# Sequence changes in a nanobody against RsxG

The target is the electron transport complex subunit RsxG from a Synergistales bacterium, or possibly one domain of it: MGYNLTVTPKGYGGLIEMVVGIDDEGKLIDIKILSHTETPGLGAKAADPAFSDQFEKKNVDRIVITKSAPTEENEVQAISGATITSSAVADGVNTALEYWSKNLKGEGNK

The starting binder is a nanobody of 125 residues: QVQLVESGGGSVQAGGSLRLSCAASGQTFSIKQYGWFRQAPGKEREGVAALDVRYLVSYYADSVKGRFTVSLDNAKNTVYLQMNSLKPEDTALYYCAAAVPTSGSPLRPSNYDYWGQGTQVTVSA

Computed backbone of the complex, before any changes:
């Protein structure tokens, strides 16, 4: 059980509409990019599994973007050449995690 | 004190679209979350969509995901519900609601402090 929260962080080309899945314990389950106007071949890769799968099954309070290979559970490697888009997606996830922590924590057992 | 007034309801055929508006007035700065609810004859009032004003996070009932979108024009204190691909099952009286404190499930009616009078949406086959 959990929540699918919709967020719209500002990317390079415009707003990115995305869903963030968070379970009843606050674990980040996954993300899905719904729409964007990011650059083809660069930020548009945010919807590719190579990037989006990095957010799956994370037990973290906050995501941090790294340009290097991730070494910690809370790290997600940026899309090469698209750090602004990558950071926007992480911002959306972090907004959803904070919203869950402040407003939904303790409600999922209903 | 907050007052909510819905508009934009009407009759459409299945597959059509409607956009509901909810104009908020009064102490609107205190509103933390808006919700859209609906009630069909003989059924309980159910949550449809919610939007947190601070975080701009939205949440949808499974029955409307991908078809309905909630949005806010904060300058006009107006929340919208864009309803696409309407089905006869969407026929209901639609209510706008506002919560001052934000805690708990976004689609639970008891978490909302202020309510509009409702606007009817009728979707014919």
């Amino acid at each position: 059980m959990g929540y699918n929260l919709t967020v719209t962080p500002k990317g390079y080309g415009g707003l990115i509409e995305m869903v963030v899945g968070i379970d009843d314990e606050g674990k980040l389950i996954d993300i899905k990019i719904l729409s964007h106007t990011e650059t083809p071949g660069l930020g548009a890769k945010a919807a590719d599994p190579a990037f989006s799968d990095q957010f799956e099954k994370k037990n973290v309070d906050r995501i941090v973007i790294t340009k290097s290979a991730p070494t910690e559970e809370n790290e997600v490697q940026a899309i090469s050449g698209a750090t602004i888009t990558s950071s926007a997606v992480a911002d959306g996830v972090n907004t959803a995690l904070e919203y869950w922590s402040k407003n939904l924590k303790g409600e999922g057992n209903k | 004190q907050v007052q909510l007034v819905e508009s934009g309801g009407g009759s459409v055929q299945a597959g059509g679209s409607l956009r509901l508006s909810c104009a908020a007035s009064g102490q609107t700065f205190s509103i933390k979350q808006y919700g859209w609810f609906r009630q069909a004859p003989g059924k309980e009032r159910e949550g449809v969509a919610a939007l947190d004003v601070r975080y701009l996070v939205s949440y949808y009932a499974d029955s409307v995901k991908g078809r309905f979108t909630v949005s806010l024009d904060n300058a006009k204190n107006t929340v919208y519900l864009q309803m696409n691909s309407l089905k006869p099952e969407d026929t209901a009286l639609y209510y706008c609601a506002a919560a001052v404190p934000t805690s708990g499930s976004p689609l639970r009616p008891s978490n909302y402090d202020y309510w509009g009078q409702g606007t009817q949406v009728t979707v014919s086959a």

The site on the target combines a strand running from Tyr3 to Val7, a helix running through Thr95, Glu98, Tyr99 and Asn103, and the loop that follows. The binder meets the strand with CDR2, the helix with all three CDRs, and the loop with CDR3. Residues are numbered sequentially along each chain, not by an antibody scheme.

All structures and effects of changes described here are computed, not measured. Each design is compared with the template, meaning the best design so far, which is initially the starting nanobody.

## Design 1: S58D

Should we expect S58D to boost binding?

Result: No, expect a decline. The binder's Ser58, in CDR2, forms a backbone-to-backbone hydrogen bond with the target's Thr6. Aspartate keeps the same backbone atoms, yet the complex can no longer be modelled reliably. A larger, charged side chain may be hard to accommodate where the two chains run so close. Ser58 stays.

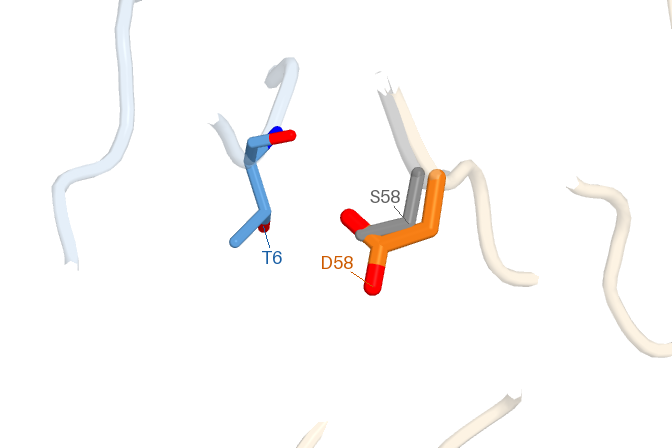
S58D beside the target's Thr6, with the old side chain in gray, the new one in orange and the target in blue. Only one of the repeated predictions is pictured each time, with dashes for its possible hydrogen bonds; some don't hold up in repeat predictions, and the text doesn't count them.

## Design 2: Y59F

Does predicted binding rise after Y59F?

Result: No, it stays about flat. The binder's Tyr59, in CDR2, lies against the target's Tyr3, Asn4 and Leu5, whereas phenylalanine rests on Leu5 and Tyr99. Elsewhere, the binder's Tyr55 loses its hydrogen bond to the target's Glu98, and the binder's Arg108 trades a salt bridge with the target's Glu107 for a hydrogen bond to the backbone of Asn109. The tyrosine hydroxyl appears dispensable when the ring remains. The template is unchanged.

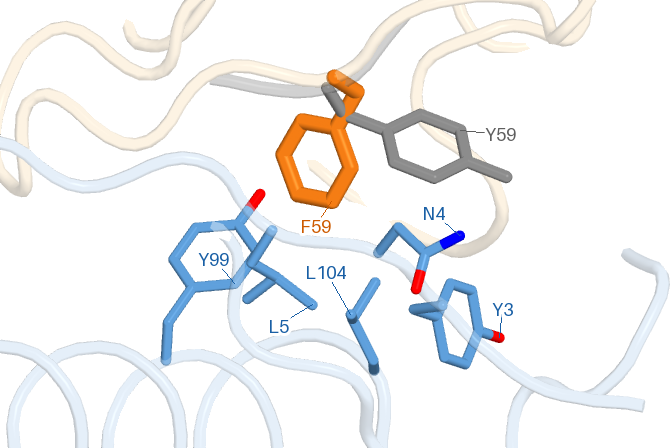
Y59F with the target's Tyr3, Asn4, Leu5, Tyr99 and Leu104.

## Design 3: P106S

Does P106S render the binder less effective?

Result: Yes, it is predicted to bind less well. The binder's Pro106, in CDR3, only grazes the target's Tyr3, Tyr99 and Leu104, but with serine the binder's placement becomes uncertain. Such light contacts hardly explain the loss. Proline restricts the backbone, so it may hold the loop in a useful shape. Pro106 is retained.

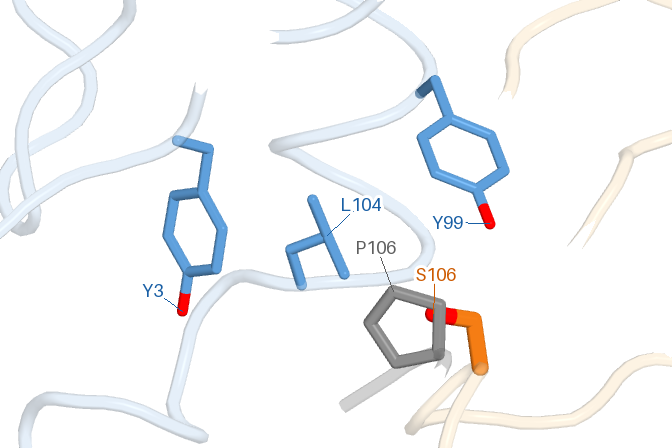
P106S near the target's Tyr3, Tyr99 and Leu104.

## Design 4: Y55P

Does Y55P give the target a stronger partner than the template?

Result: No, a weaker one is predicted. The binder's Tyr55, in CDR2, covers Thr95, Glu98 and Tyr99 on the target helix and hydrogen-bonds to Glu98. With proline, no dependable binding arrangement emerges. Proline lacks both the broad ring and the hydroxyl, and it may also bend the loop, so the cause could be any of these. Tyr55 stays.

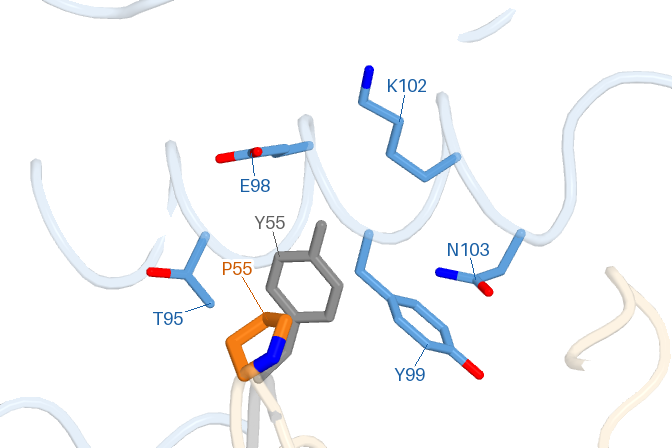
Y55P laid onto the earlier design's pose, with the target's Thr95, Glu98, Tyr99, Lys102 and Asn103.

## Design 5: R54K

Should we expect R54K to improve binding?

Result: Yes, an improvement is likely. The binder's Arg54, in CDR2, just brushes the target's Glu98. Lysine keeps the positive charge but makes no consistent contact with the target, so the contacts do not explain the gain. R54K is carried forward in the new template.

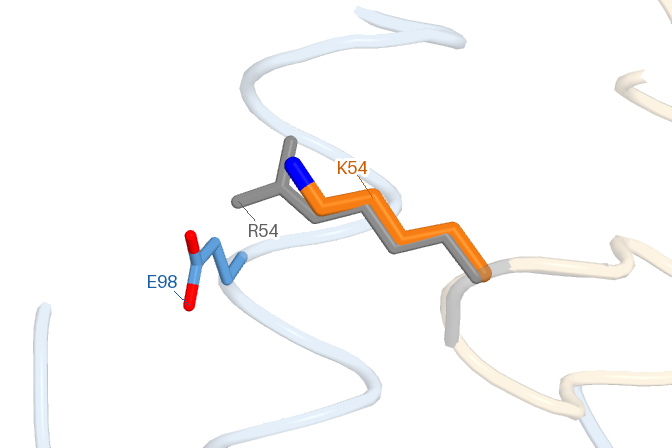
R54K near the target's Glu98.

## Design 6: Y59R

Does modelled binding rise after Y59R?

Result: No, it falls sharply. Arginine replaces the binder's ring that sits on the target's Tyr3, Asn4 and Leu5, and the model finds no convincing fit. Since phenylalanine is tolerated, this stretch of strand probably favors a flat aromatic surface over a flexible, charged chain. The template keeps Tyr59.

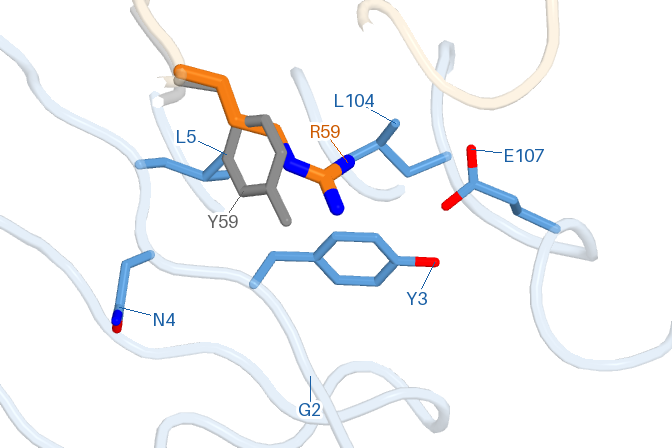
Y59R with the target's Gly2 to Leu5, Leu104 and Glu107.

## Design 7: S58T

Does S58T make the binder less effective?

Result: Yes, weaker binding is expected. Threonine keeps the hydroxyl of the binder's Ser58 and adds only a methyl group, yet the pose that pairs this backbone with the target's Thr6 is no longer secure. Because threonine is neutral, charge alone cannot account for the sensitivity of this position. Limited room is a plausible explanation. The change is dropped.

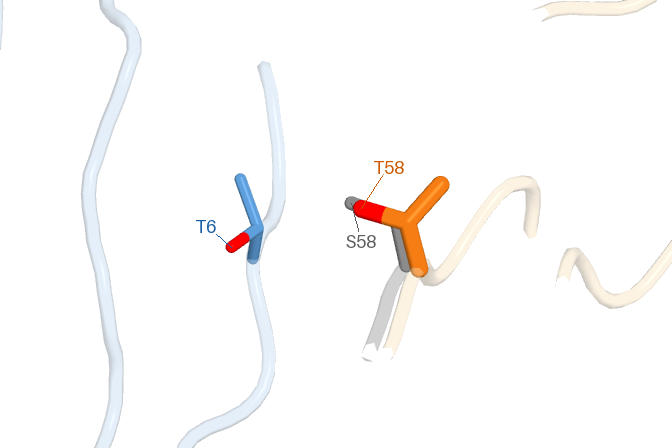
S58T beside the target's Thr6.

## Design 8: L56T

Does L56T offer the target a stronger partner?

Result: No, the prediction is for a roughly equivalent one. The binder's Leu56, in CDR2, skims the target's Thr6 and Val7. Threonine does the same and also lightly reaches Thr8. Exchanging a hydrophobic side chain for a smaller polar one seems to matter little at this edge of the interface. The template keeps Leu56.

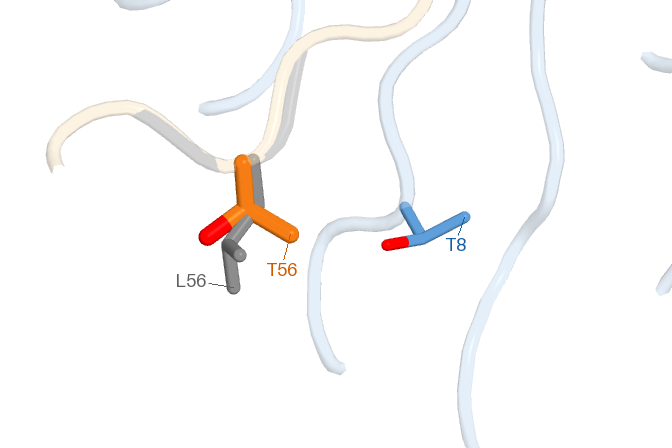
L56T near the target's Thr8.

## Design 9: T102Q

Should we expect a boost from T102Q?

Result: No, expect essentially no change. The binder's Thr102, in CDR3, hydrogen-bonds to the target's Asn103, while the longer glutamine makes only a glancing contact with it. That bond apparently contributes little, perhaps because water can satisfy the same polar groups. Thr102 remains.

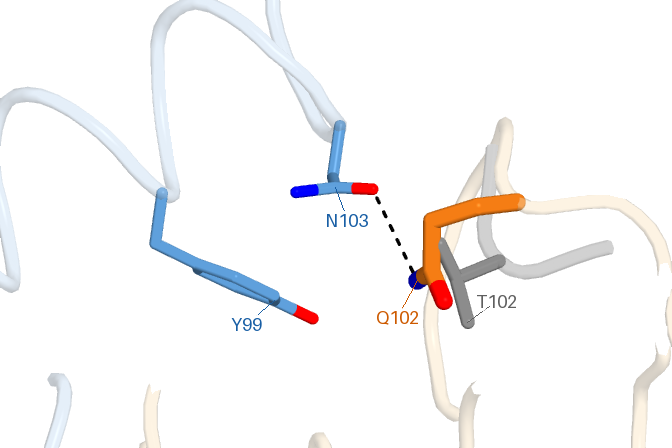
T102Q with the target's Tyr99 and Asn103.

## Design 10: S58N

Does computed binding go up after S58N?

Result: No, it drops steeply. With asparagine in place of the binder's Ser58, opposite the target's Thr6, the binder has no well-defined placement. Aspartate, threonine and asparagine differ in charge and shape, but all are larger than serine. This suggests that the backbone pairing depends on a small side chain, or on a local conformation that serine supports. Ser58 stays.

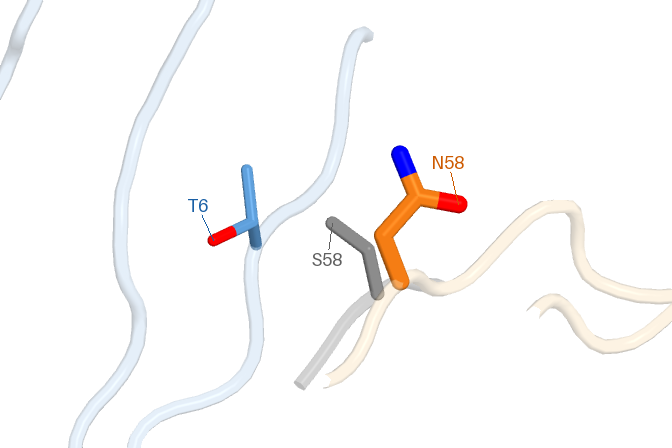
S58N beside the target's Thr6.

## Design 11: Y59P

Does Y59P leave the binder less effective?

Result: Yes, much less effective in the prediction. The binder gives up the ring that rests on the target's Tyr3, Asn4 and Leu5, and the modelled complex becomes unreliable. As with arginine, losing the aromatic surface is a likely cause. Proline may also distort the backbone next to the binder's Ser58. The change is discarded.

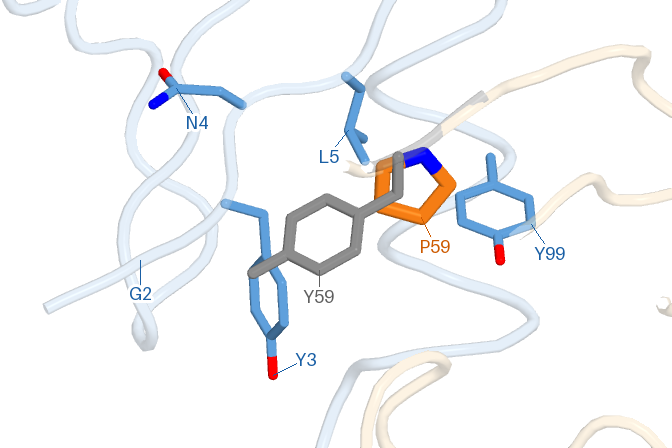
Y59P with the target's Gly2 to Leu5 and Tyr99.

## Design 12: Q33M

Is the target's partner stronger with Q33M?

Result: No, it is predicted to be far weaker. The binder's Gln33, in CDR1, hydrogen-bonds to the target's Tyr99. Methionine is similar in length but has no amide, and it yields no trustworthy pose. The target's Tyr99 is also flanked by the binder's Asp52, Tyr55 and Val57, and a polar partner may be especially valuable in such a sheltered spot. Gln33 is kept.

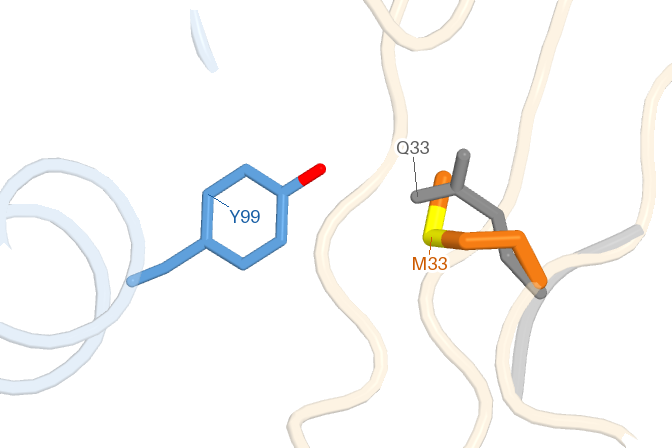
Q33M laid onto the earlier design's pose, with the target's Tyr99.

## Design 13: S105Y

Should we expect S105Y to strengthen binding?

Result: Yes, stronger binding is likely. The binder's Ser105, in CDR3, makes only faint contact with the target's Leu104 and Glu107. Tyrosine extends far enough to settle against the target's Tyr3. The hydrogen bond from the binder's Thr102 to the target's Asn103 disappears, but the added aromatic packing seems to outweigh it. S105Y joins R54K in the template.

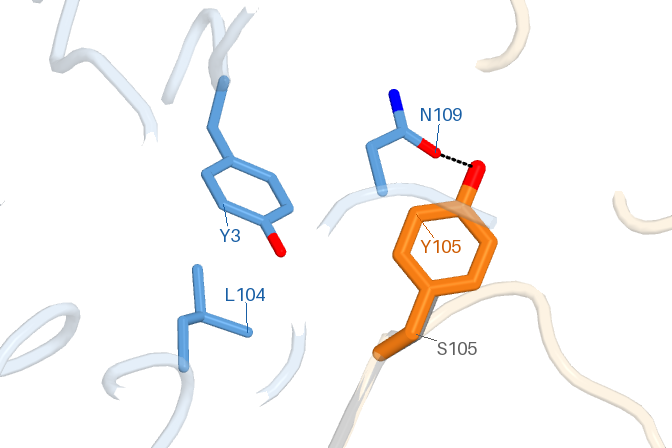
S105Y with the target's Tyr3, Leu104 and Asn109.

## Design 14: S103K

Does predicted binding rise after S103K?

Result: Yes, it rises greatly. The binder's Ser103, in CDR3, lies at the fringe of the target's Lys102 and Asn103, and lysine touches the same residues just as lightly. The contacts leave this large gain unexplained. An effect on loop shape or longer-range electrostatics is possible, but remains a guess. The template now carries R54K/S103K/S105Y.

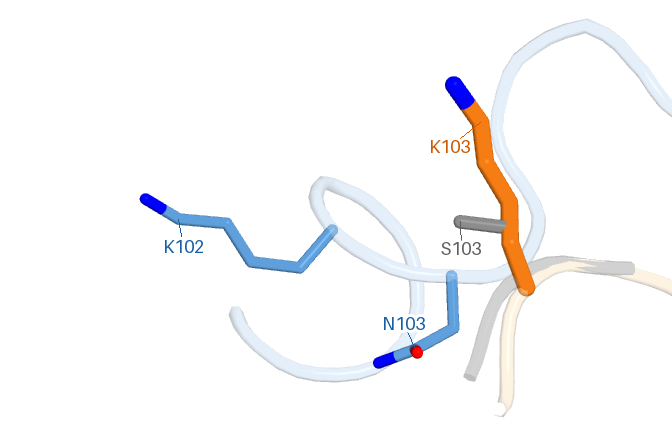
S103K near the target's Lys102 and Asn103.

## Design 15: Y105D

Does Y105D render the binder less effective?

Result: Yes, it is modelled as less effective. In the current template, the binder's Tyr105 nestles against the target's Tyr3 and Lys110. Aspartate only brushes Tyr3 and Glu107. Like serine, it is probably too short to supply the packing of a ring, and its negative charge may sit poorly near the target's Glu107. Tyr105 stays.

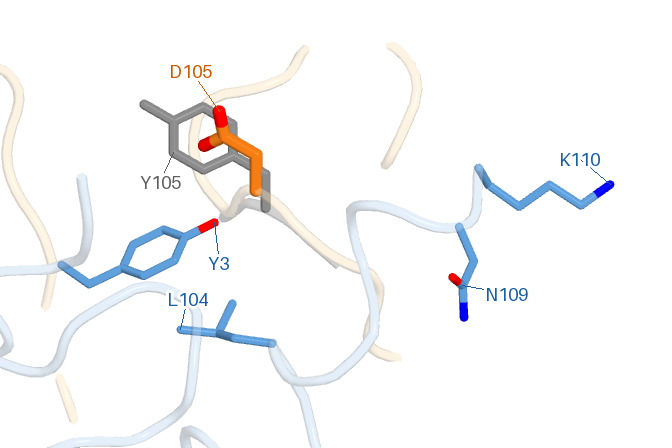
Y105D with the target's Tyr3, Leu104, Asn109 and Lys110.

## Design 16: L56G

Does L56G give the target a stronger partner than the template?

Result: No, the two are predicted to be about equal. Glycine removes the side chain of the binder's Leu56 altogether, yet the slight contact with the target's Thr6 and Val7 persists. Together with the threonine result, this suggests that the side chain does little here. The template is unchanged.

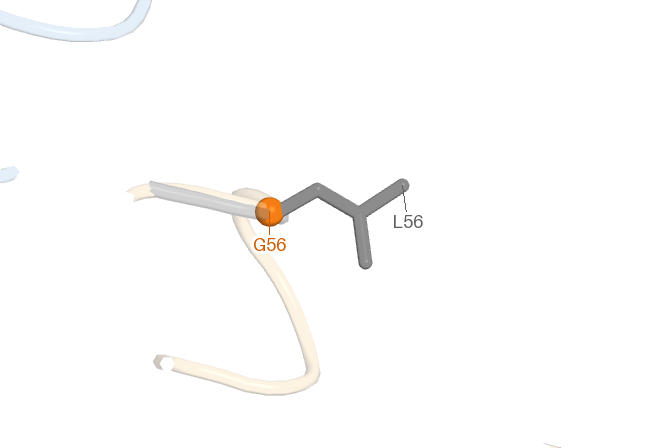
L56G, with no target residue close enough to be drawn.

## The resulting design

The best design overall carries R54K/S103K/S105Y. Its interface is confidently modelled, and it is predicted to bind far better than the starting nanobody.

Its sequence is: QVQLVESGGGSVQAGGSLRLSCAASGQTFSIKQYGWFRQAPGKEREGVAALDVKYLVSYYADSVKGRFTVSLDNAKNTVYLQMNSLKPEDTALYYCAAAVPTKGYPLRPSNYDYWGQGTQVTVSA

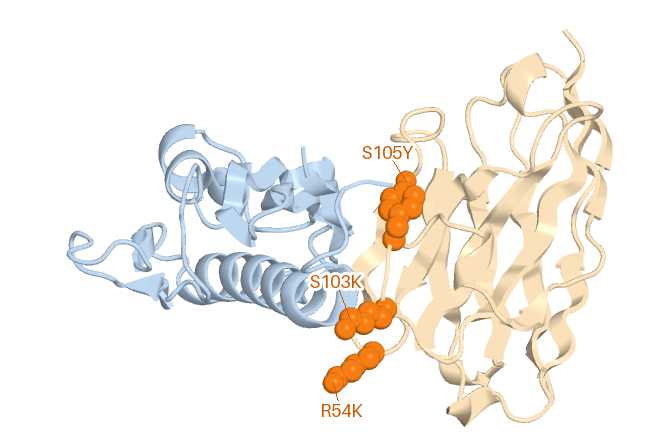
The whole final complex, with the target in pale blue, the binder in pale orange and the side chains that differ from the start as orange spheres.

## What this target wants from a binder

Along the target strand, the predictions favor a small serine at binder position 58, whose backbone pairs with the target's Thr6, and an aromatic ring at 59, either tyrosine or phenylalanine. They also favor tyrosine at binder position 105, where it packs against the target's Tyr3 and Lys110.

On the target helix, they favor keeping the binder's Gln33 as a hydrogen-bond partner for the target's Tyr99, and the binder's Tyr55 as a broad cover over Thr95, Glu98 and Tyr99. The binder's Asp52, Val57, Gly104 and Arg108 also make modelled contacts, but their importance is untested.

Away from the close contacts, the predictions prefer lysine at binder positions 54 and especially 103, for reasons the contacts do not reveal, and proline over serine at 106. Positions 56 and 102 tolerate the replacements tried. The predictions argue against enlarging the binder's Ser58, putting arginine or proline at 59, proline at 55 or methionine at 33, and exchanging the ring at 105 for a short polar side chain.